# Antibody mutations against an archaeal nucleotidyl transferase domain protein

The target was a polymerase nucleotidyl transferase domain-containing protein from Archaea.

Target sequence: MEIIERRKKERTRIIEEAREWVSTLGFRLTVILIGSYARGDFNLWSDVDILLVSDVFQGNPLNRLKMVNPPPGYEVIPVNTYEFLENMRKKNVLIQEASKHGIILRDDLNLAKHLKKTEEQ

Starting antibody Fv, with its heavy and light chains each numbered sequentially: VH: QVQLVQSGAEVKKPGASVKVSCKAFGYTFTKGNIHWVRQAPGQGLEWVGWILPRNGGTRYAQKFQGRVTMTRDTSISTAYMELSRLRSDDTAVYYCARYVTRTNGLGIDYWGQGTMVTVSS VL: DIQMTQSPSSVSASVGDRVTIACQASQSISDHLNWYQQRPGKAPQLLIYKASNLQSGVPSRFSGSGSGTDFTLTINSLQPEDFATYYCQQSILYPWTFGGGTKLEIK

Computed backbone of the complex, before any changes:
């Protein structure tokens, strides 16, 4: 009972912290929390895994990461809309995870509807 | 009804510190990010940094790193910016301002009245 | 850092005139550009966000255009209250940076 409530509070705290960080990004994007915090099976060493979708993400991964400068303990995956839709079409494991367990933190691009279609699988 | 009210003008000698306050009215303080922007006399605008009122997280422009500290007190809906080791070229009006990302990409929508900080020998 | 260059630095105009102000970014910022108006002795106020969207309460005589590196603010049929300094600002990359400003004065 007490352990379950602590885990629920910790997950809620992490989700709210992620929303706070996302609120600092001054460009259009869709943000999906994935991984163990999205599933609920996190531990003390778990990263905060975040899928970032935006058309500002072009070129190599290092340049993309500089645009967002994520906090320590965050693992961010910055993709553009084309890459997101292509990985969805290919049934990429990451997109299937996002469809199944993902928590939408921000959806400027209106991509949540595509994740619902993937869930039907 | 949203209003940001700042502390009064300050006159300081080189090497001193200044702490400017910014009290928020008309909205839930923890739901708007606070940015600090300064303007030297007859000059343009310069971004200093931001603070997230909910968790106290900060980010500073590199030129202020090590000299600026931003804090807040959520019980009185007040943000603070402290600048240390003042130089004459820190003479400026310092603004606090609110940023919200309701639809992503909105600019800074409400500004405080500004606090003049004068640094002179 | 992204440098923002405004031109002209000042312009004299009469009530009823049309004025155009330019802003150029040192690298592409897509449409992540905001415009602010600062009246003498006052704090800046948001005028336009995302290059072309008017902030609530801003008169329709203001318009913004551009994408990438080149942006324009246009004021049609100037009113007495429009004599102010105008700043562009990019929001794509920290540190957020502003243009040097354009002062609009009464002729």
């Amino acid at each position: 009972m007490e352990i379950i409530e602590r885990r629920k509070k910790e997950r809620t705290r992490i989700i709210e912290e992620a929303r706070e960080w996302v609120s600092t990004l001054g460009f259009r994007l869709t943000v999906i929390l994935i991984g163990s915090y999205a599933r609920g099976d996190f531990n003390l060493w778990s990263d905060v895994d975040i899928l970032l979708v935006s058309d500002v993400f072009q070129g190599n991964p290092l340049n993309r990461l500089k645009m967002v400068n994520p906090p320590p303990g965050y693992e961010v995956i910055p993709v553009n809309t084309y890459e997101f839709l292509e990985n969805m079409r290919k049934k990429n494991v990451l997109i299937q995870e996002a469809s199944k367990h993902g928590i939408i933190l921000r959806d400027d691009l209106n991509l949540a509807k595509h994740l619902k279609k993937t869930e039907e699988q | 009804q949203v209003q940001l009210v700042q502390s009064g003008a300050e006159v300081k000698k080189p090497g001193a510190s200044v702490k400017v306050s910014c009290k928020a009215f008309g909205y839930t303080f923890t739901k708007g990010n606070i940015h600090w922007v300064r303007q030297a006399p007859g000059q343009g605008l310069e971004w200093v940094g931001w603070i997230l009122p909910r968790n106290g997280g900060t980010r500073y422009a590199q030129k202020f790193q090590g000299r600026v500290t931003m804090t807040r007190d959520t019980s009185i809906s007040t943000a603070y910016m402290e600048l240390s080791r003042l130089r004459s070229d820190d003479t400026a009006v310092y603004y606090c301002a609110r940023y919200v990302t309701r639809t992503n990409g909105l600019g800074i929508d409400y500004w405080g009245q500004g606090t003049m900080v004068t640094v002179s020998s | 850092d992204i440098q923002m260059t405004q031109s002209p630095s000042s312009v004299s105009a009469s009530v009823g005139d049309r004025v155009t102000i330019a802003c150029q970014a040192s690298q592409s910022i897509s449409d992540h550009l905001n415009w602010y108006q600062q009246r003498p002795g006052k704090a800046p106020q948001l005028l336009i966000y995302k290059a072309s969207n008017l902030q609530s309460g801003v008169p329709s005589r203001f318009s913004g255009s551009g994408s990438g590196t080149d942006f324009t603010l246009t004021i049609n049929s100037l009113q007495p209250e429009d004599f102010a300094t105008y700043y562009c600002q990019q929001s794509i990359l920290y540190p957020w940076t502003f243009g040097g400003g354009t002062k609009l004065e009464i002729k």

All structures and binding outcomes here came from prediction, and none was measured.

## Light H32F

The first mutant, light H32F in CDR-L1, was predicted to bind far worse than the starting design, which was retained. Light His32 had rested against target Phe27 and formed a hydrogen bond to the backbone of target Arg28. Phenylalanine keeps a flat ring but has no polar side-chain atom to make that bond. This may explain the loss, although the mutant could not be placed reliably on the target.

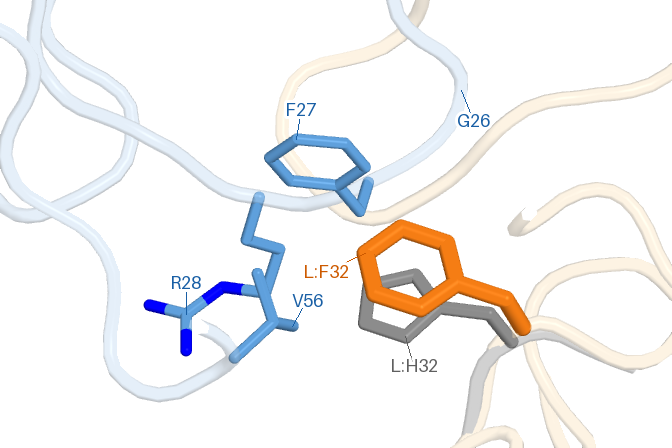
Light H32F is overlaid on the earlier design's pose near target Gly26, Phe27, Arg28 and Val56, with the old side chain gray, the new one orange and the target residues blue. Only one of the repeated predictions is pictured each time, with dashes for its possible hydrogen bonds; some don't hold up in repeat predictions, and the text doesn't count them.

## Light H32Y

With light H32Y at the same position, the antibody was predicted to bind better, and this became the best design so far. Light Tyr32 preserved the hydrogen bond to the target's Arg28 backbone while extending its packing from Phe27 to Arg28 and Val56. Taken together, histidine, phenylalanine and tyrosine suggested that this site favored a ring able to form a hydrogen bond, with tyrosine's longer reach as an added benefit.

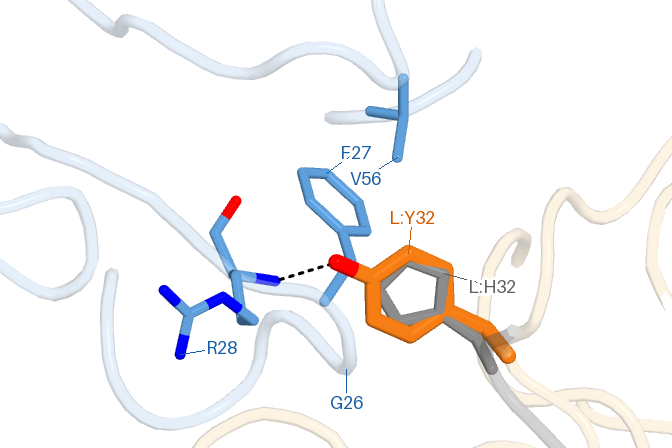
Light H32Y is shown with target Gly26, Phe27, Arg28 and Val56.

## Light S91D and I92L

Combining light S91D and I92L in CDR-L3 gave a mutant that was predicted to bind far worse, so neither mutation was kept. Light Ser91 had sat against target Gly26 and hydrogen-bonded to its backbone, while light Ile92 had touched target Val56 and Met67. No dependable model of the new complex emerged. A larger, charged aspartate may have fitted poorly so close to the backbone, but the pair alone could not show which mutation was responsible.

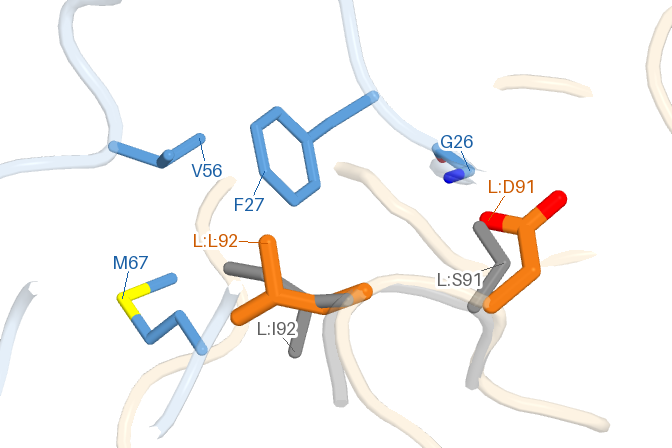
Light S91D and I92L are superimposed on the earlier design's pose beside target Gly26, Phe27, Val56 and Met67.

## Light I92L

On its own, light I92L was predicted to bind worse than the best design so far and was set aside. Leucine still reached target Val56 and Met67 and also touched Phe27, so the contacts did not explain the decline. The drop was smaller than that of the double mutant, suggesting that light S91D had done additional harm.

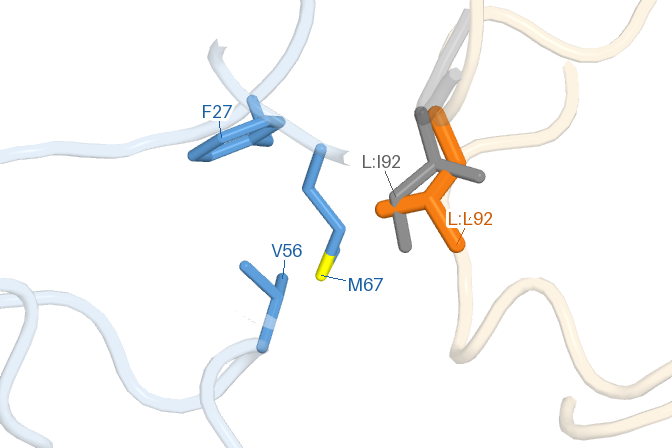
Light I92L appears with target Phe27, Val56 and Met67.

## Light Y94S

The light Y94S mutant, also in CDR-L3, was predicted to bind worse, and tyrosine stayed. Light Tyr94 had lain against target Thr24, at the end of a helix, and hydrogen-bonded to its backbone. Serine made no consistent contact with the target. Both side chains carry a hydroxyl, but serine was probably too short to span the gap and offered no ring for packing.

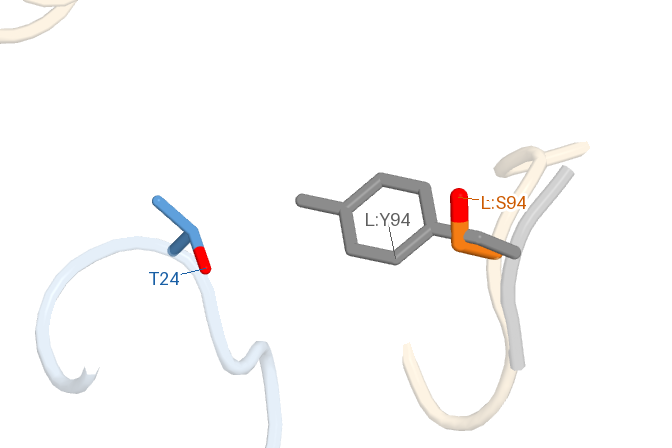
Light Y94S is shown next to target Thr24.

## Heavy V100N

Heavy V100N, in CDR-H3, was predicted to bind better and joined light H32Y in the best design so far. Neither valine nor asparagine touched the target consistently, so direct contacts gave no reason for the gain. Replacing a branched, nonpolar side chain with a polar amide might have changed the loop's shape or solvation.

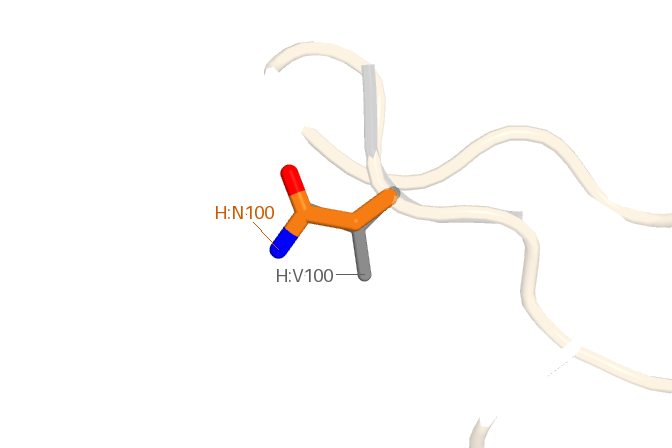
Heavy V100N is shown with no target residue near enough to be drawn.

## Light K50D

After the charge reversal light K50D in CDR-L2, the antibody was predicted to bind better, and the mutation was carried forward. Light Lys50 had pressed against target Arg28, bringing two positive charges together. Aspartate formed a salt bridge with that arginine, and exchanging repulsion for attraction was the likeliest source of the gain.

Contacts also shifted in CDR-H2. Heavy Leu52 picked up target Trp21, and heavy Arg54 and Asn55 gained backbone hydrogen bonds with target Glu20, while the salt bridge between heavy Arg54 and that glutamate disappeared.

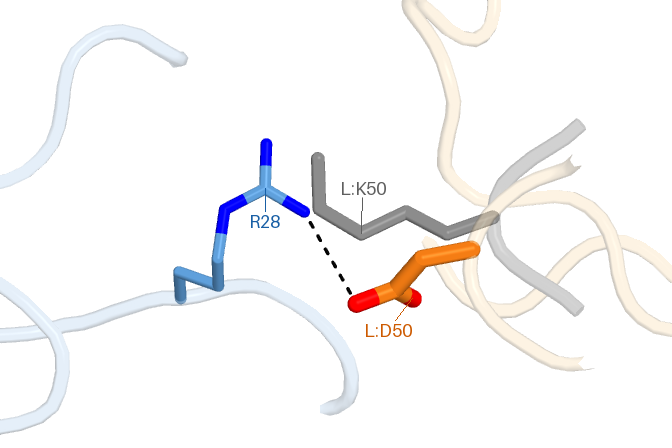
Light K50D is shown beside target Arg28.

## Heavy N33A and R102G

A mutant carrying heavy N33A in CDR-H1 and heavy R102G in CDR-H3 was predicted to bind better, and both mutations entered the best design so far. Heavy residue 33 only grazed target Ser23 and Thr24 before and after, and heavy residue 102 had no lasting target contact in either form.

Nearby, heavy Tyr99 gained a hydrogen bond to the backbone of target Gly26 and heavy Thr101 reached target Arg106, while heavy Asn55 lost its bond with target Glu20. The smaller residues may have let CDR-H3 settle against the target, but neither mutation was tested alone.

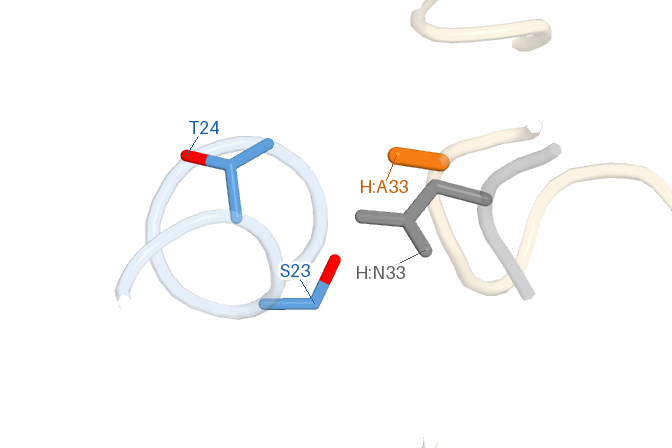
Heavy N33A is drawn with target Ser23 and Thr24.

## Heavy W50Y

Heavy W50Y in CDR-H2 left predicted binding about the same, so tryptophan remained. Tyrosine leaned on target Thr24 just as tryptophan had. Either aromatic ring seemed able to cover this small side chain.

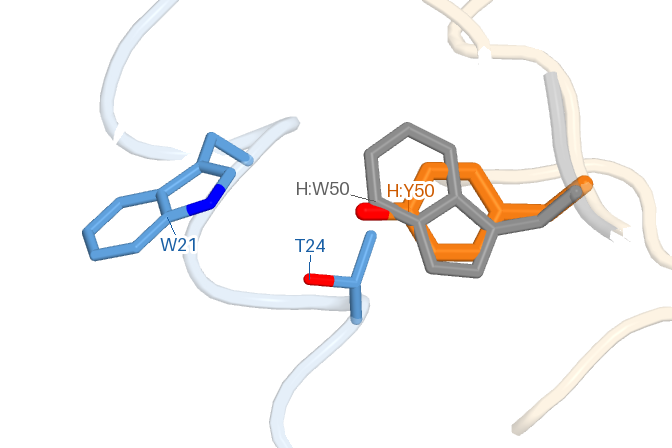
Heavy W50Y is shown with target Trp21 and Thr24.

## Light I92L in the updated background

Introduced into the best design so far, light I92L was now predicted to bind about equally well, and it was not adopted. As before, leucine added target Phe27 to the contacts that isoleucine made with Val56 and Met67. The earlier penalty therefore seemed to depend on the rest of the antibody, and in neither background did the extra contact bring a benefit.

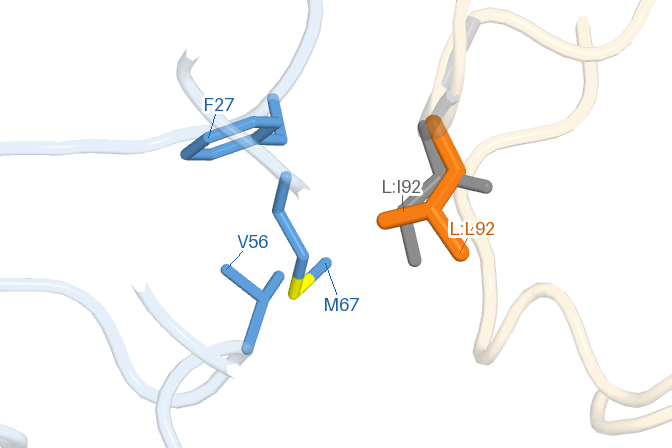
Light I92L is drawn among target Phe27, Val56 and Met67.

## Heavy L52W and R54E

Together, heavy L52W and R54E in CDR-H2 produced a mutant predicted to bind far worse, and both were dropped. Heavy Leu52 had fitted against target Glu20 and Trp21. Heavy Arg54 had run along target Glu16 and Glu17 and made a backbone hydrogen bond with Glu20.

The mutant's position on the target was too uncertain to assign contacts. Tryptophan may have crowded the helix, and glutamate may have been repelled by its acidic face, but the two effects could not be separated.

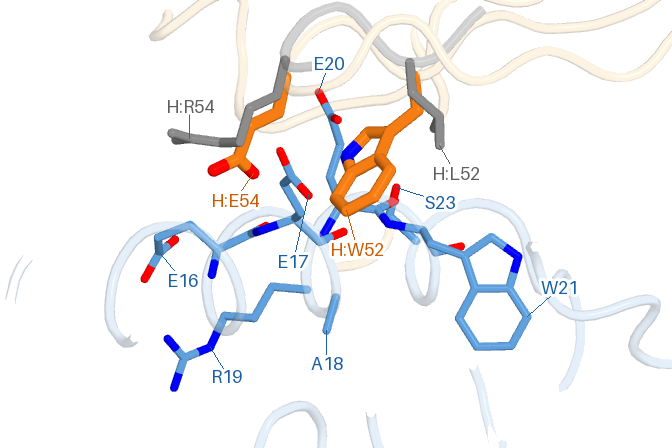
Heavy L52W and R54E are overlaid on the earlier design's pose near target residues including Glu16, Glu17, Glu20 and Trp21.

## Heavy G32Y and R59I

With heavy G32Y in CDR-H1 and heavy R59I in CDR-H2, the antibody was predicted to bind far worse, leaving the best design so far unchanged. Heavy Gly32 had brushed target Glu20 and Ser23, and heavy Arg59 had contacted target Asn69. The prediction gave no trustworthy arrangement for the mutant. There may have been no room for a ring in place of glycine, or isoleucine may have suited the polar asparagine poorly.

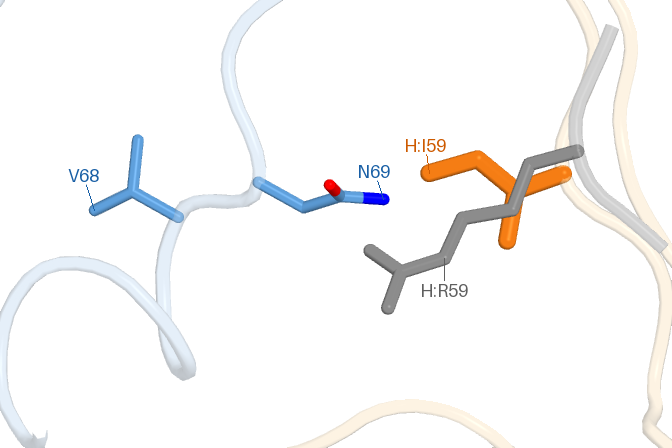
Heavy R59I is placed on the earlier design's pose beside target Val68 and Asn69.

## Heavy L52H

The single mutant heavy L52H was predicted to bind far worse and was discarded. Histidine kept leucine's contact with target Glu20 but lost the one with Trp21. Heavy Arg54 also gave up target Glu16 and Glu17, and traded its backbone hydrogen bond with Glu20 for packing and a salt bridge there. Light Tyr32 gained a hydrogen bond to target Asp55.

The new polar interactions evidently did not compensate. A compact, nonpolar side chain appeared to suit heavy position 52, a reading also consistent with the double mutant that placed tryptophan there.

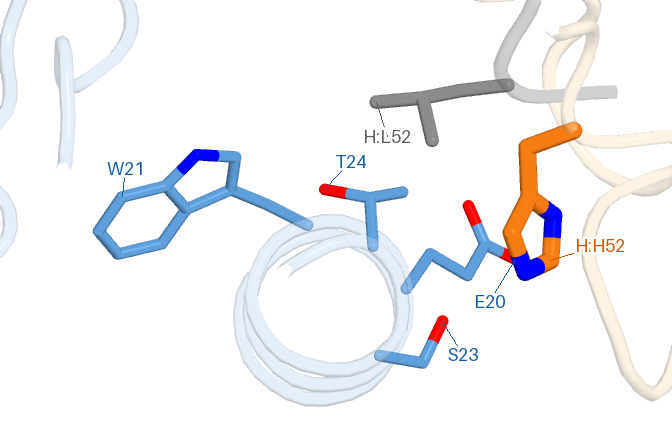
Heavy L52H is shown with target Glu20, Trp21, Ser23 and Thr24.

## Heavy T101S and light S91Y

Pairing heavy T101S in CDR-H3 with light S91Y in CDR-L3 made predicted binding far worse, and neither was retained. Heavy Thr101 had packed against target Ser23 and Arg106, whereas serine instead hydrogen-bonded to the Ser23 backbone. Light Tyr91 still touched target Gly26 but lacked serine's hydrogen bond to its backbone.

Elsewhere, heavy Leu52 gained target Thr24, and heavy Arg54 lost target Glu16 and Glu17. Both mutants that enlarged light Ser91 fared badly, which suggested a tight site, although each carried a second mutation.

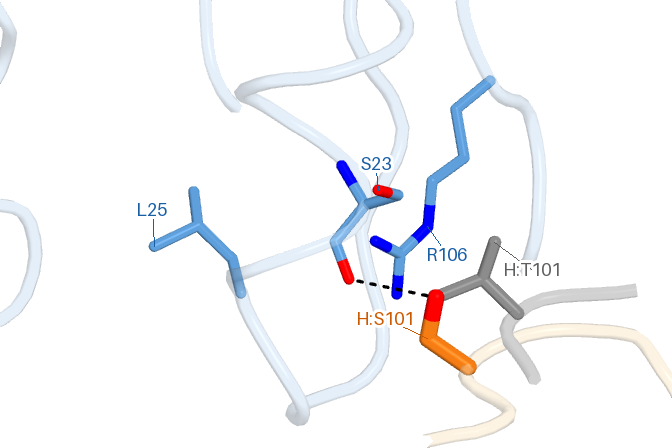
Heavy T101S appears with target Ser23, Leu25 and Arg106.

## Heavy T101P

Heavy T101P was predicted to bind about as well as the best design so far, which kept its threonine. Proline maintained the packing against target Ser23 and Arg106, so the threonine hydroxyl seemed dispensable. Heavy Trp50 gained target Trp21, and heavy Tyr99 gained target Ser23 and Thr24 but lost its hydrogen bond to Gly26. Heavy Leu106 also lost contact with target Arg28. These changes may have roughly cancelled.

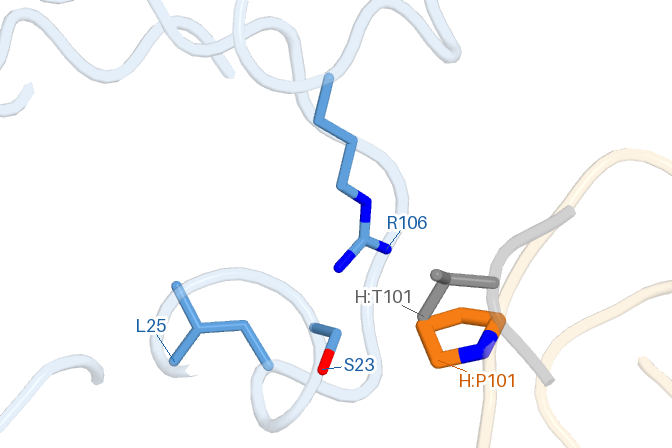
Heavy T101P is drawn beside target Ser23, Leu25 and Arg106.

## Heavy R54K

Predicted binding was essentially unchanged by heavy R54K, and arginine stayed. Lysine preserved the contact with target Glu17 and the backbone hydrogen bond with Glu20, and formed a salt bridge with Glu16 where arginine had simply packed. Either long, positive side chain appeared to suit this acidic helix.

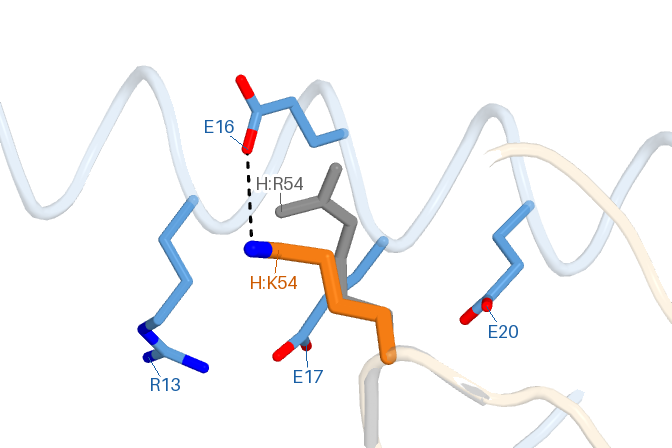
Heavy R54K is shown with target Arg13, Glu16, Glu17 and Glu20.

## The final design and the target's preferences

The best design overall carried light H32Y and K50D together with heavy N33A, V100N and R102G. It was predicted to bind far better than the starting design, and its interface was modelled with confidence.

Final sequence: VH: QVQLVQSGAEVKKPGASVKVSCKAFGYTFTKGAIHWVRQAPGQGLEWVGWILPRNGGTRYAQKFQGRVTMTRDTSISTAYMELSRLRSDDTAVYYCARYNTGTNGLGIDYWGQGTMVTVSS VL: DIQMTQSPSSVSASVGDRVTIACQASQSISDYLNWYQQRPGKAPQLLIYDASNLQSGVPSRFSGSGSGTDFTLTINSLQPEDFATYYCQQSILYPWTFGGGTKLEIK

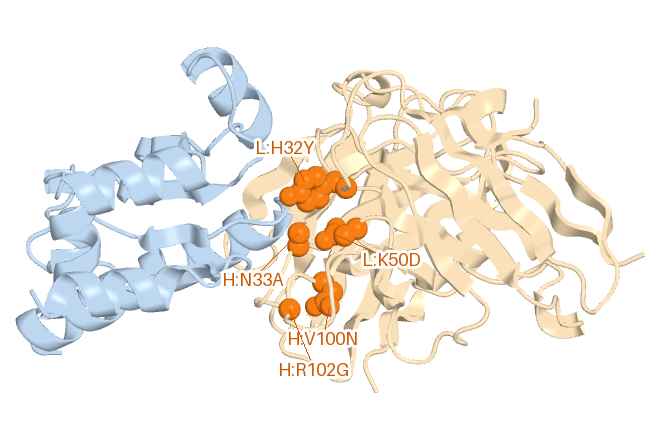
The whole final complex is shown with the target pale blue, the antibody pale orange and the side chains that differ from the start as orange spheres.

At the target loop from Gly26 to Arg28, the predictions favored backbone hydrogen bonds and complementary charge. Light Tyr32 supplied both a ring and a hydroxyl, while light Asp31 and Asp50 formed salt bridges with target Arg28. The small light Ser91 and heavy Tyr99 bonded to the target's Gly26 backbone, and light Tyr94 reached that of Thr24. Nonpolar side chains completed this region, with heavy Leu106 on target Phe27 and Arg28, light Ile92 on target Val56 and Met67, and light Leu93 on the same methionine.

Along the target helix, the predictions favored leucine at heavy 52, and accepted arginine or lysine at heavy 54, tryptophan or tyrosine at heavy 50, and threonine or proline at heavy 101. They also favored heavy Asn100 and the pair of heavy Ala33 and Gly102, despite little or no direct contact.

The choices to avoid, by these predictions, were a ring with no hydrogen-bonding group at light 32, a positive charge at light 50, a short side chain at light 94 and histidine at heavy 52. Larger residues at light 91, heavy 32 or heavy 52, an acid at heavy 54 and isoleucine at heavy 59 were also suspect, though each was tested only alongside another mutation.